Redesigning a minibinder against a bacterial TerB family protein

The target, a TerB family tellurite resistance protein or possibly one domain of it, has the sequence: MFLNKLSNNEKNAFLELAHYIARSDNDFSDKQKAIIQTYCLEMQINNIDFNQSSFEIKSVLENFKTENSQKIILLELMALVYSDNILHDKERDVLNQIIEIFNFNPALLNVYSEWTKSILAITAQGQALLEL

The starting design, a minibinder of 69 residues, has the sequence: SSPAARARARRRRVKPVFAHANRRVSNFYDALLAYAKSEGSSEEELEGIRSAKRSSEAPGQATLDWLSL

Here is the predicted structure of the unmutated complex.
Amino acid sequence: MFLNKLSNNEKNAFLELAHYIARSDNDFSDKQKAIIQTYCLEMQINNIDFNQSSFEIKSVLENFKTENSQKIILLELMALVYSDNILHDKERDVLNQIIEIFNFNPALLNVYSEWTKSILAITAQGQALLEL
Amino acid sequence: SSPAARARARRRRVKPVFAHANRRVSNFYDALLAYAKSEGSSEEELEGIRSAKRSSEAPGQATLDWLSL
Repeated sequence: MFLNKLSNNEKNAFLELAHYIARSDNDFSDKQKAIIQTYCLEMQINNIDFNQSSFEIKSVLENFKTENSQKIILLELMALVYSDNILHDKERDVLNQIIEIFNFNPALLNVYSEWTKSILAITAQGQALLEL
Repeated sequence: SSPAARARARRRRVKPVFAHANRRVSNFYDALLAYAKSEGSSEEELEGIRSAKRSSEAPGQATLDWLSL
């Protein structure tokens, strides 16, 4: 939704971060794979072979220099983690870690969560309209 | 069954989806209000959020009322 506002360096960093959080629950679902492919299309970059052993969250997050970019990636990750309508404990832990590293008010996470759920609910309305 | 009866059945079948969306919008405003409070927003700013929440309620209910006809 907002990923085209990122610089090329930030786009690459976001792609690594998305792979990291999607894999935090042991199963990298087909739905999450499809969402990450959509991210690649939006950002106009190739997907990667993610190497978890070389991933360092603090280093990756240093690529996001502005508050606007930091909020963009947090909101976009929320959409990824709610792809199966469940926020798993490991995914929540990663989002909380990002909040802490960026020194954001923790209440922001609930605002982004409720926004994401509202978008899903409005999308379901669209499907219901087709059934009228 | 009549065309009118079938149309009513379709509206009533989808009504829970619309009711759920209304609840999500309400929950979003509550989350935004809590965030604004934790940020130290003025009472005027908080009332602005409360007013936006109230303004969203009538359209949401009007849609549910129509789906119930």

The site runs from N105 to L132 of the target and is mostly helical. It mixes nonpolar residues, such as V111, W115 and L129, with polar ones, such as E114, K117 and Q125. The binder lays its first helix along this stretch, with R10 near the target's L132 and E39 near its N105. Every structure here is a prediction, and every outcome is inferred from those models without measurement. Each mutant is built on the baseline, the best design up to that point, and compared with it.

1. The first mutant is A21->S + Y35->L. In the binder, A21 rests against the target's A121, while Y35 covers the target's N105, A107, L108 and V111. The pair is predicted to be strongly deleterious and is discarded. No reliable complex emerges, so new contacts cannot be read. Serine may bring an unsatisfied hydroxyl into a close nonpolar contact, and leucine may cover less than the ring does, but the two effects cannot be separated.

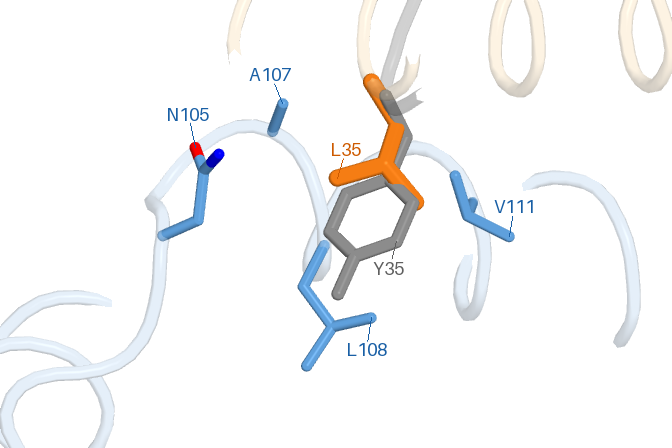
Y35->L beside the target's N105, A107, L108 and V111, with the old side chain in gray, the new one in orange and target residues in blue. Here and below, any dashes link polar atoms that lie close in one sampled model; the text goes by what most predictions agree on, which may be fewer bonds.

2. In R11->Q + N27->K, both positions lie at the margin of the interface: R11 grazes the target's L132, and N27 its E114. This mutant scores below the baseline and is not kept. Both new residues make the same faint contacts as the old, and the lysine forms no salt bridge with E114. The contacts do not explain the loss.

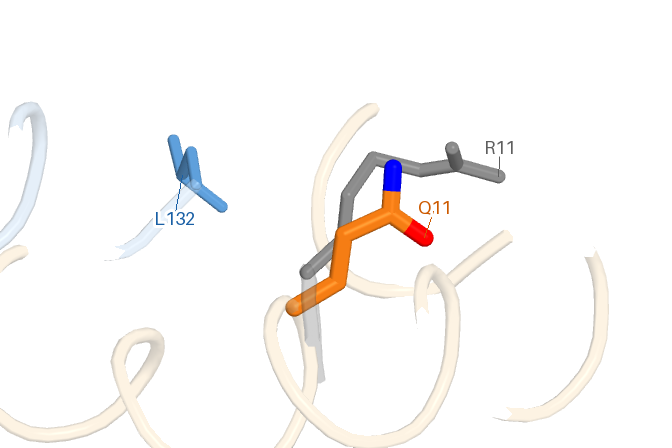
R11->Q next to the target's L132.

3. F28->V + Y35->L replaces aromatic residues on the first helix. F28 lies against the target's E114 and W115, and Y35 on the patch around L108. Computed binding goes down, so the starting design remains the baseline. V28 no longer reaches W115, and L35 no longer reaches L108. The binder's L32 gains contact with V111, but the hydrogen bonds from its R24 to S118 and its E39 to N105 disappear. The smaller side chains probably fill the site less well, although their shares of the loss are unknown.

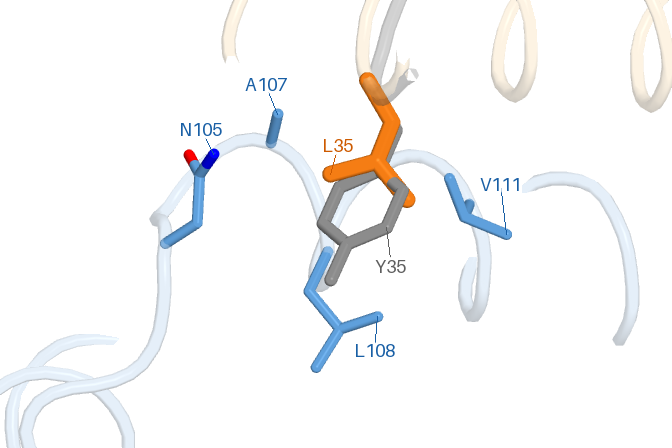
Y35->L with the target's N105, A107, L108 and V111.

4. S26->T + T63->V alters one residue in each binder helix, neither in steady contact with the target. The result is expected to be a weaker binder and is dropped. The new residues also stay clear of the target. Both branch at the beta carbon, which can strain a helix, but so does the original T63, and the cause remains uncertain.

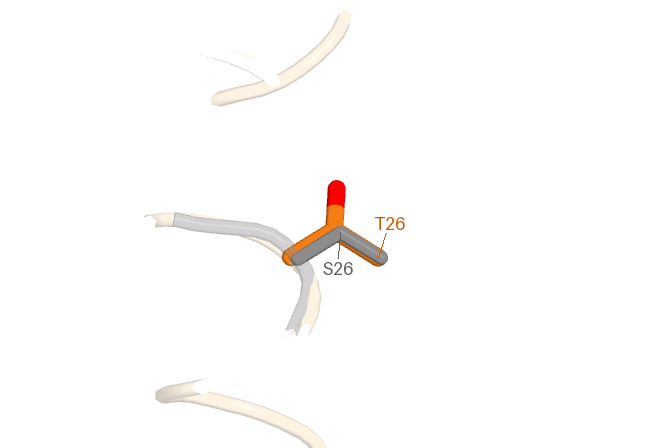
S26->T, with no target residue near enough to show.

5. The next mutant is V17->F + F18->N + L32->M. V17 sits against the target's A124, Q125 and A128, F18 meets Q125 and L129, and L32 only brushes V111. It scores far below the baseline and is rejected, with no dependable model of the complex. Plausibly, a ring is too bulky for the space at 17, while asparagine removes the nonpolar cover from L129. No change is tested alone.

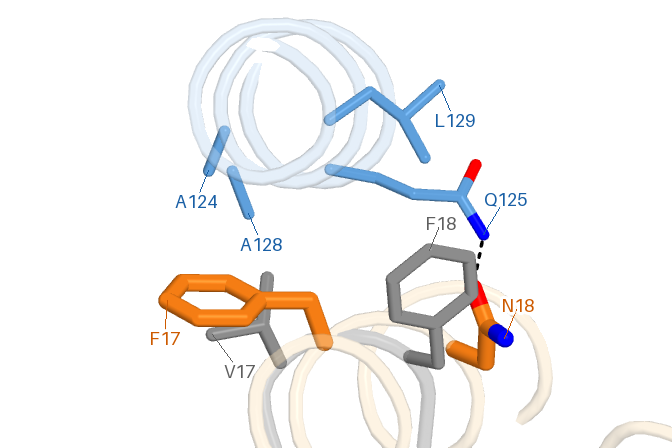
V17->F + F18->N by the target's A124, Q125, A128 and L129.

6. N27->M puts a flexible, nonpolar side chain where asparagine skims the target's E114. The change is predicted to be neutral, and the baseline stays. Methionine touches E114 just as lightly, while the binder's V14 loses contact with L132 and its V17 with A128. The amide at 27 appears dispensable.

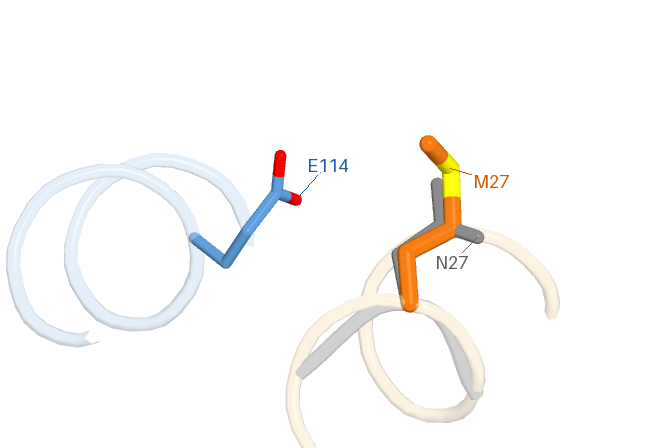
N27->M near the target's E114.

7. V25->T + L46->Q makes two positions more polar. V25 has only a glancing contact with the target's S118, and L46, in the second helix, has no lasting contact with the target. Computed binding goes up, and this mutant becomes the baseline. T25 still just reaches S118, and Q46 stays away from the interface. The contacts offer no explanation, and the gain could come from either change or both.

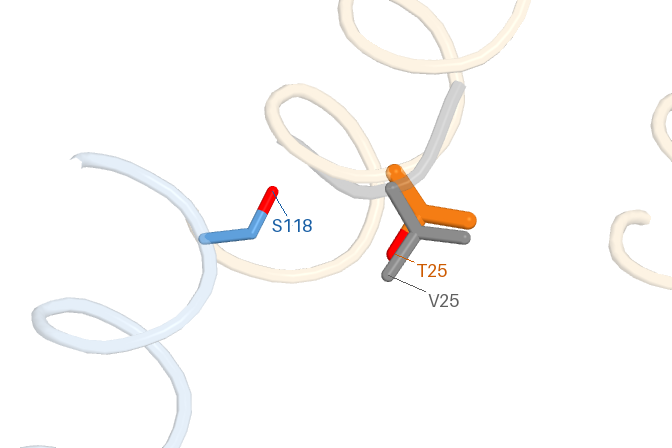
V25->T near the target's S118.

8. F18->L + R24->I + W66->I replaces three large side chains. F18 contacts the target's Q125 and L129, and W66 grazes L132. R24 forms a salt bridge with the target's E114 and lies along K117, S118 and A121, despite sharing a positive charge with K117. The mutant is expected to be a much weaker binder and is set aside. Its position on the target cannot be modelled with confidence. Isoleucine has neither the charge nor the reach of arginine, making 24 a likely source of trouble, though the other changes may contribute.

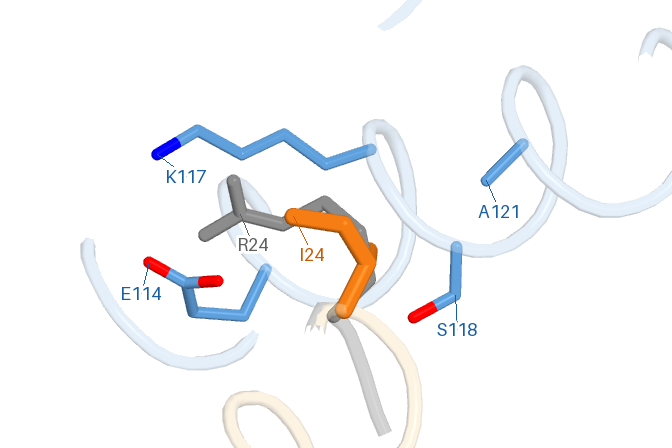
R24->I with the target's E114, K117, S118 and A121.

9. E39->K reverses the charge of a residue that hydrogen-bonds to the target's N105. This single change is predicted to be severely deleterious, leaves no credible complex and is not retained. Glutamate can accept a hydrogen bond from the asparagine amide, which lysine cannot. Mutant 3 loses the same bond at a smaller cost, however, so adding positive charge to an already arginine-rich helix may also matter.

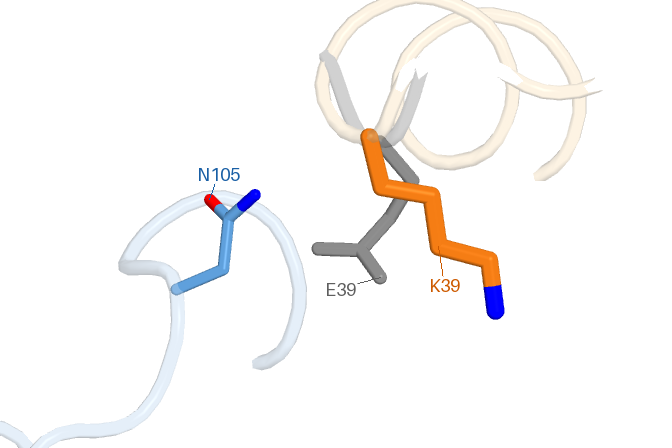
E39->K beside the target's N105.

10. N27->G removes the side chain that lightly touches the target's E114. Computed binding falls sharply, and the baseline is unchanged. The faint contact with E114 persists, so the contacts do not account for the fall. Since methionine is tolerated here, the likelier cause is glycine's flexibility, which could loosen the middle of the binding helix.

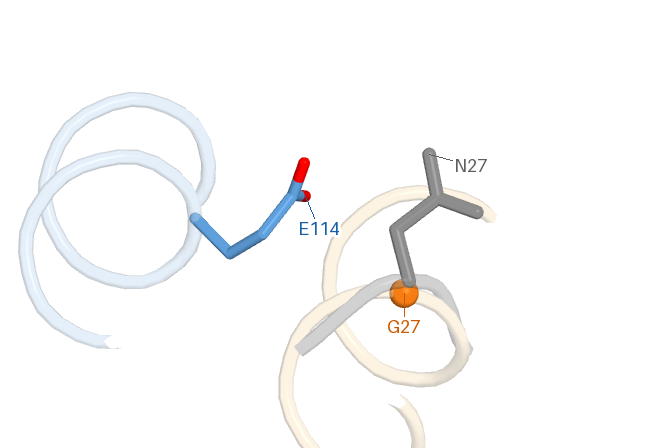
N27->G near the target's E114.

11. R10->A + F18->V shortens two side chains. In the present baseline, R10 only skims the target's E131 and L132, whereas F18 presses on Q125 and L129. The mutant scores below the baseline and is discarded. A10 keeps the marginal contacts, but V18 holds only Q125. Lost coverage of L129 is the most visible explanation, although an effect of R10->A cannot be excluded.

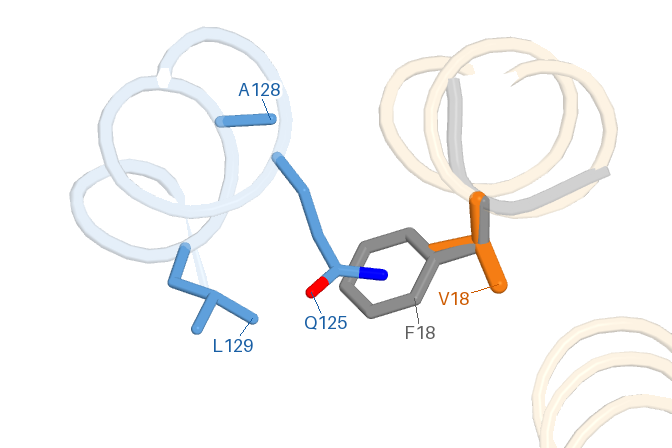
F18->V with the target's Q125, A128 and L129.

12. T25->V + N27->G restores the original residue at 25 and combines it with glycine at 27. T25 and N27 graze the target's S118 and E114, respectively. The combination is predicted to be deleterious and is not carried forward. V25 brushes I122 as well as S118, G27 stays near E114, and the binder's R10 settles against L132. Glycine is again the probable liability. The loss is smaller than with glycine alone, which suggests that threonine is not inherently preferable at 25.

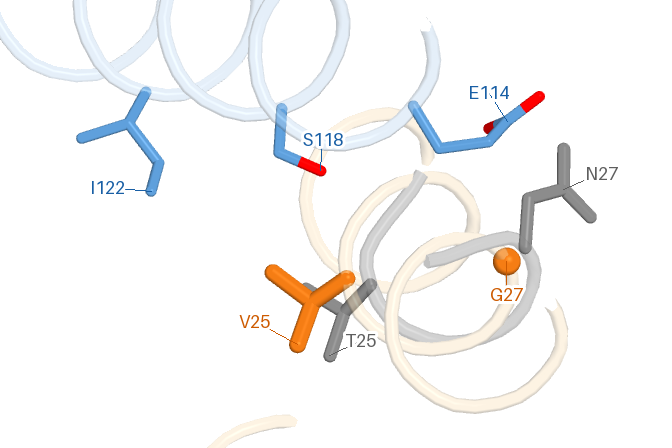
T25->V + N27->G with the target's E114, S118 and I122.

13. In N27->Q + A31->I + L32->M, the most closely engaged residue is A31, which nestles against the target's N110, V111 and E114. N27 and L32 make only slight contact, with E114 and V111 respectively. A much weaker binder is expected, and the baseline stands. The prediction gives no trustworthy arrangement of the two proteins. Isoleucine may be too large for a spot where alanine allows a close approach, but the accompanying changes leave this unproven.

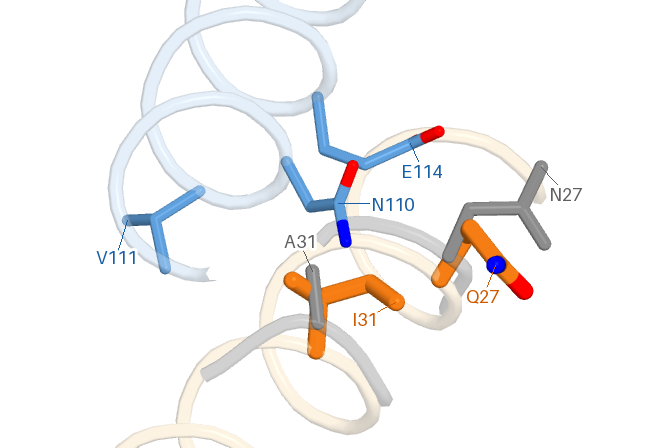
A31->I + N27->Q by the target's N110, V111 and E114.

14. D30->S removes a negative charge from the first helix, at a position with no persistent target contact. The change is predicted to be beneficial and joins T25 and Q46 in the baseline. S30 does not engage the target either, but the binder's W66 now rests against L132. The effect seems indirect, perhaps a small shift in the binder or less long-range repulsion from the target's E114.

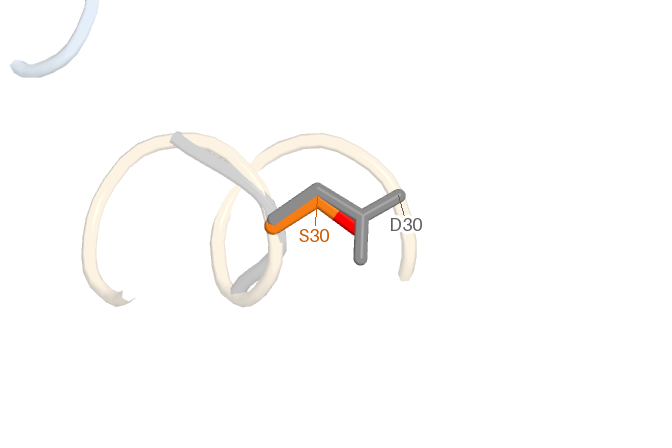
D30->S, with no target residue close enough to draw.

15. T25->I + A52->G + P59->S combines a change beside the target's S118, which T25 just touches, with two at second-helix positions that lack steady target contact. The mutant scores above the baseline and replaces it, with all three changes retained. I25 now makes firm contact with the target's I122, while G52 and S59 remain off the interface. This new nonpolar contact is a reasonable explanation, but no variant isolates it.

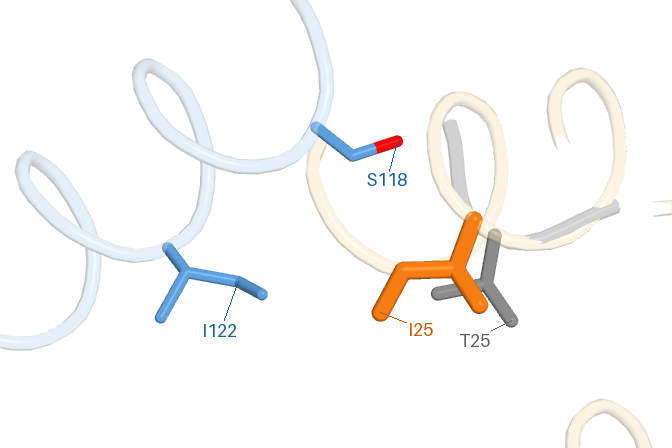
T25->I with the target's S118 and I122.

16. Y35->F removes the hydroxyl from the ring that covers the target's N105, A107, L108 and V111. Computed binding is about the same, so tyrosine stays. Phenylalanine keeps all of these contacts, suggesting that the ring does the work and the hydroxyl adds little.

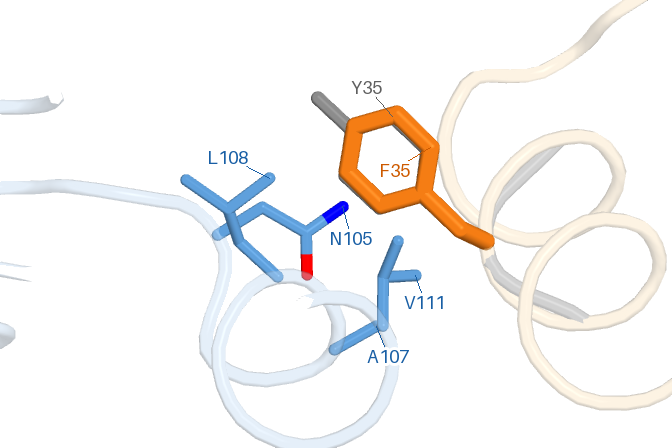
Y35->F against the target's N105, A107, L108 and V111.

The best design overall is mutant 15, which differs from the start by V25->I + D30->S + L46->Q + A52->G + P59->S. It is predicted to bind far better than the starting design, and its interface is modelled with confidence. Its sequence is: SSPAARARARRRRVKPVFAHANRRISNFYSALLAYAKSEGSSEEEQEGIRSGKRSSEASGQATLDWLSL

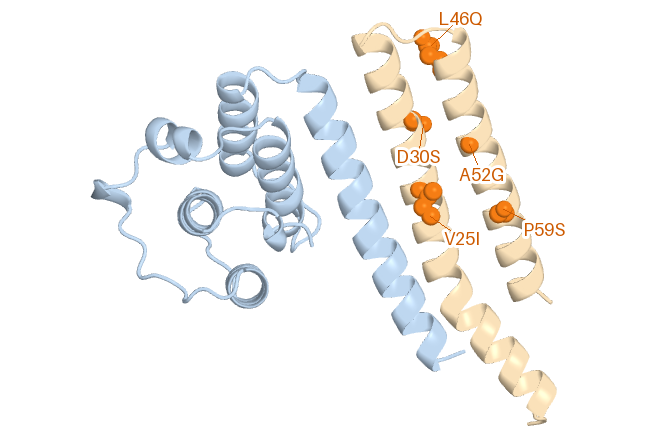
The final complex, with the target in pale blue, the binder in pale orange and the side chains that differ from the start as orange spheres.

For this target, the predictions favor a long, intact helix with side chains sized to the surface opposite. Aromatic rings suit binder position 18 against the target's L129, 28 against W115, and 35 against L108, where tyrosine and phenylalanine serve about equally. Compact residues appear to suit 17, 21 and 31, and isoleucine at 25 reaches I122. The favored polar contacts are the binder's R24 with the target's E114, and its S38 and E39 with N105. At the other end of the site, the binder's R10, R11 and W66 gather around L132. Away from the interface, serine is preferred to aspartate at 30.

The clearest things to avoid are lysine at 39 and glycine at 27, each predicted to be very costly by itself. The predictions also disfavor shrinking the aromatic residues, enlarging 17 or 31, making 21 polar and replacing R24, though that evidence comes only from mutants with several changes.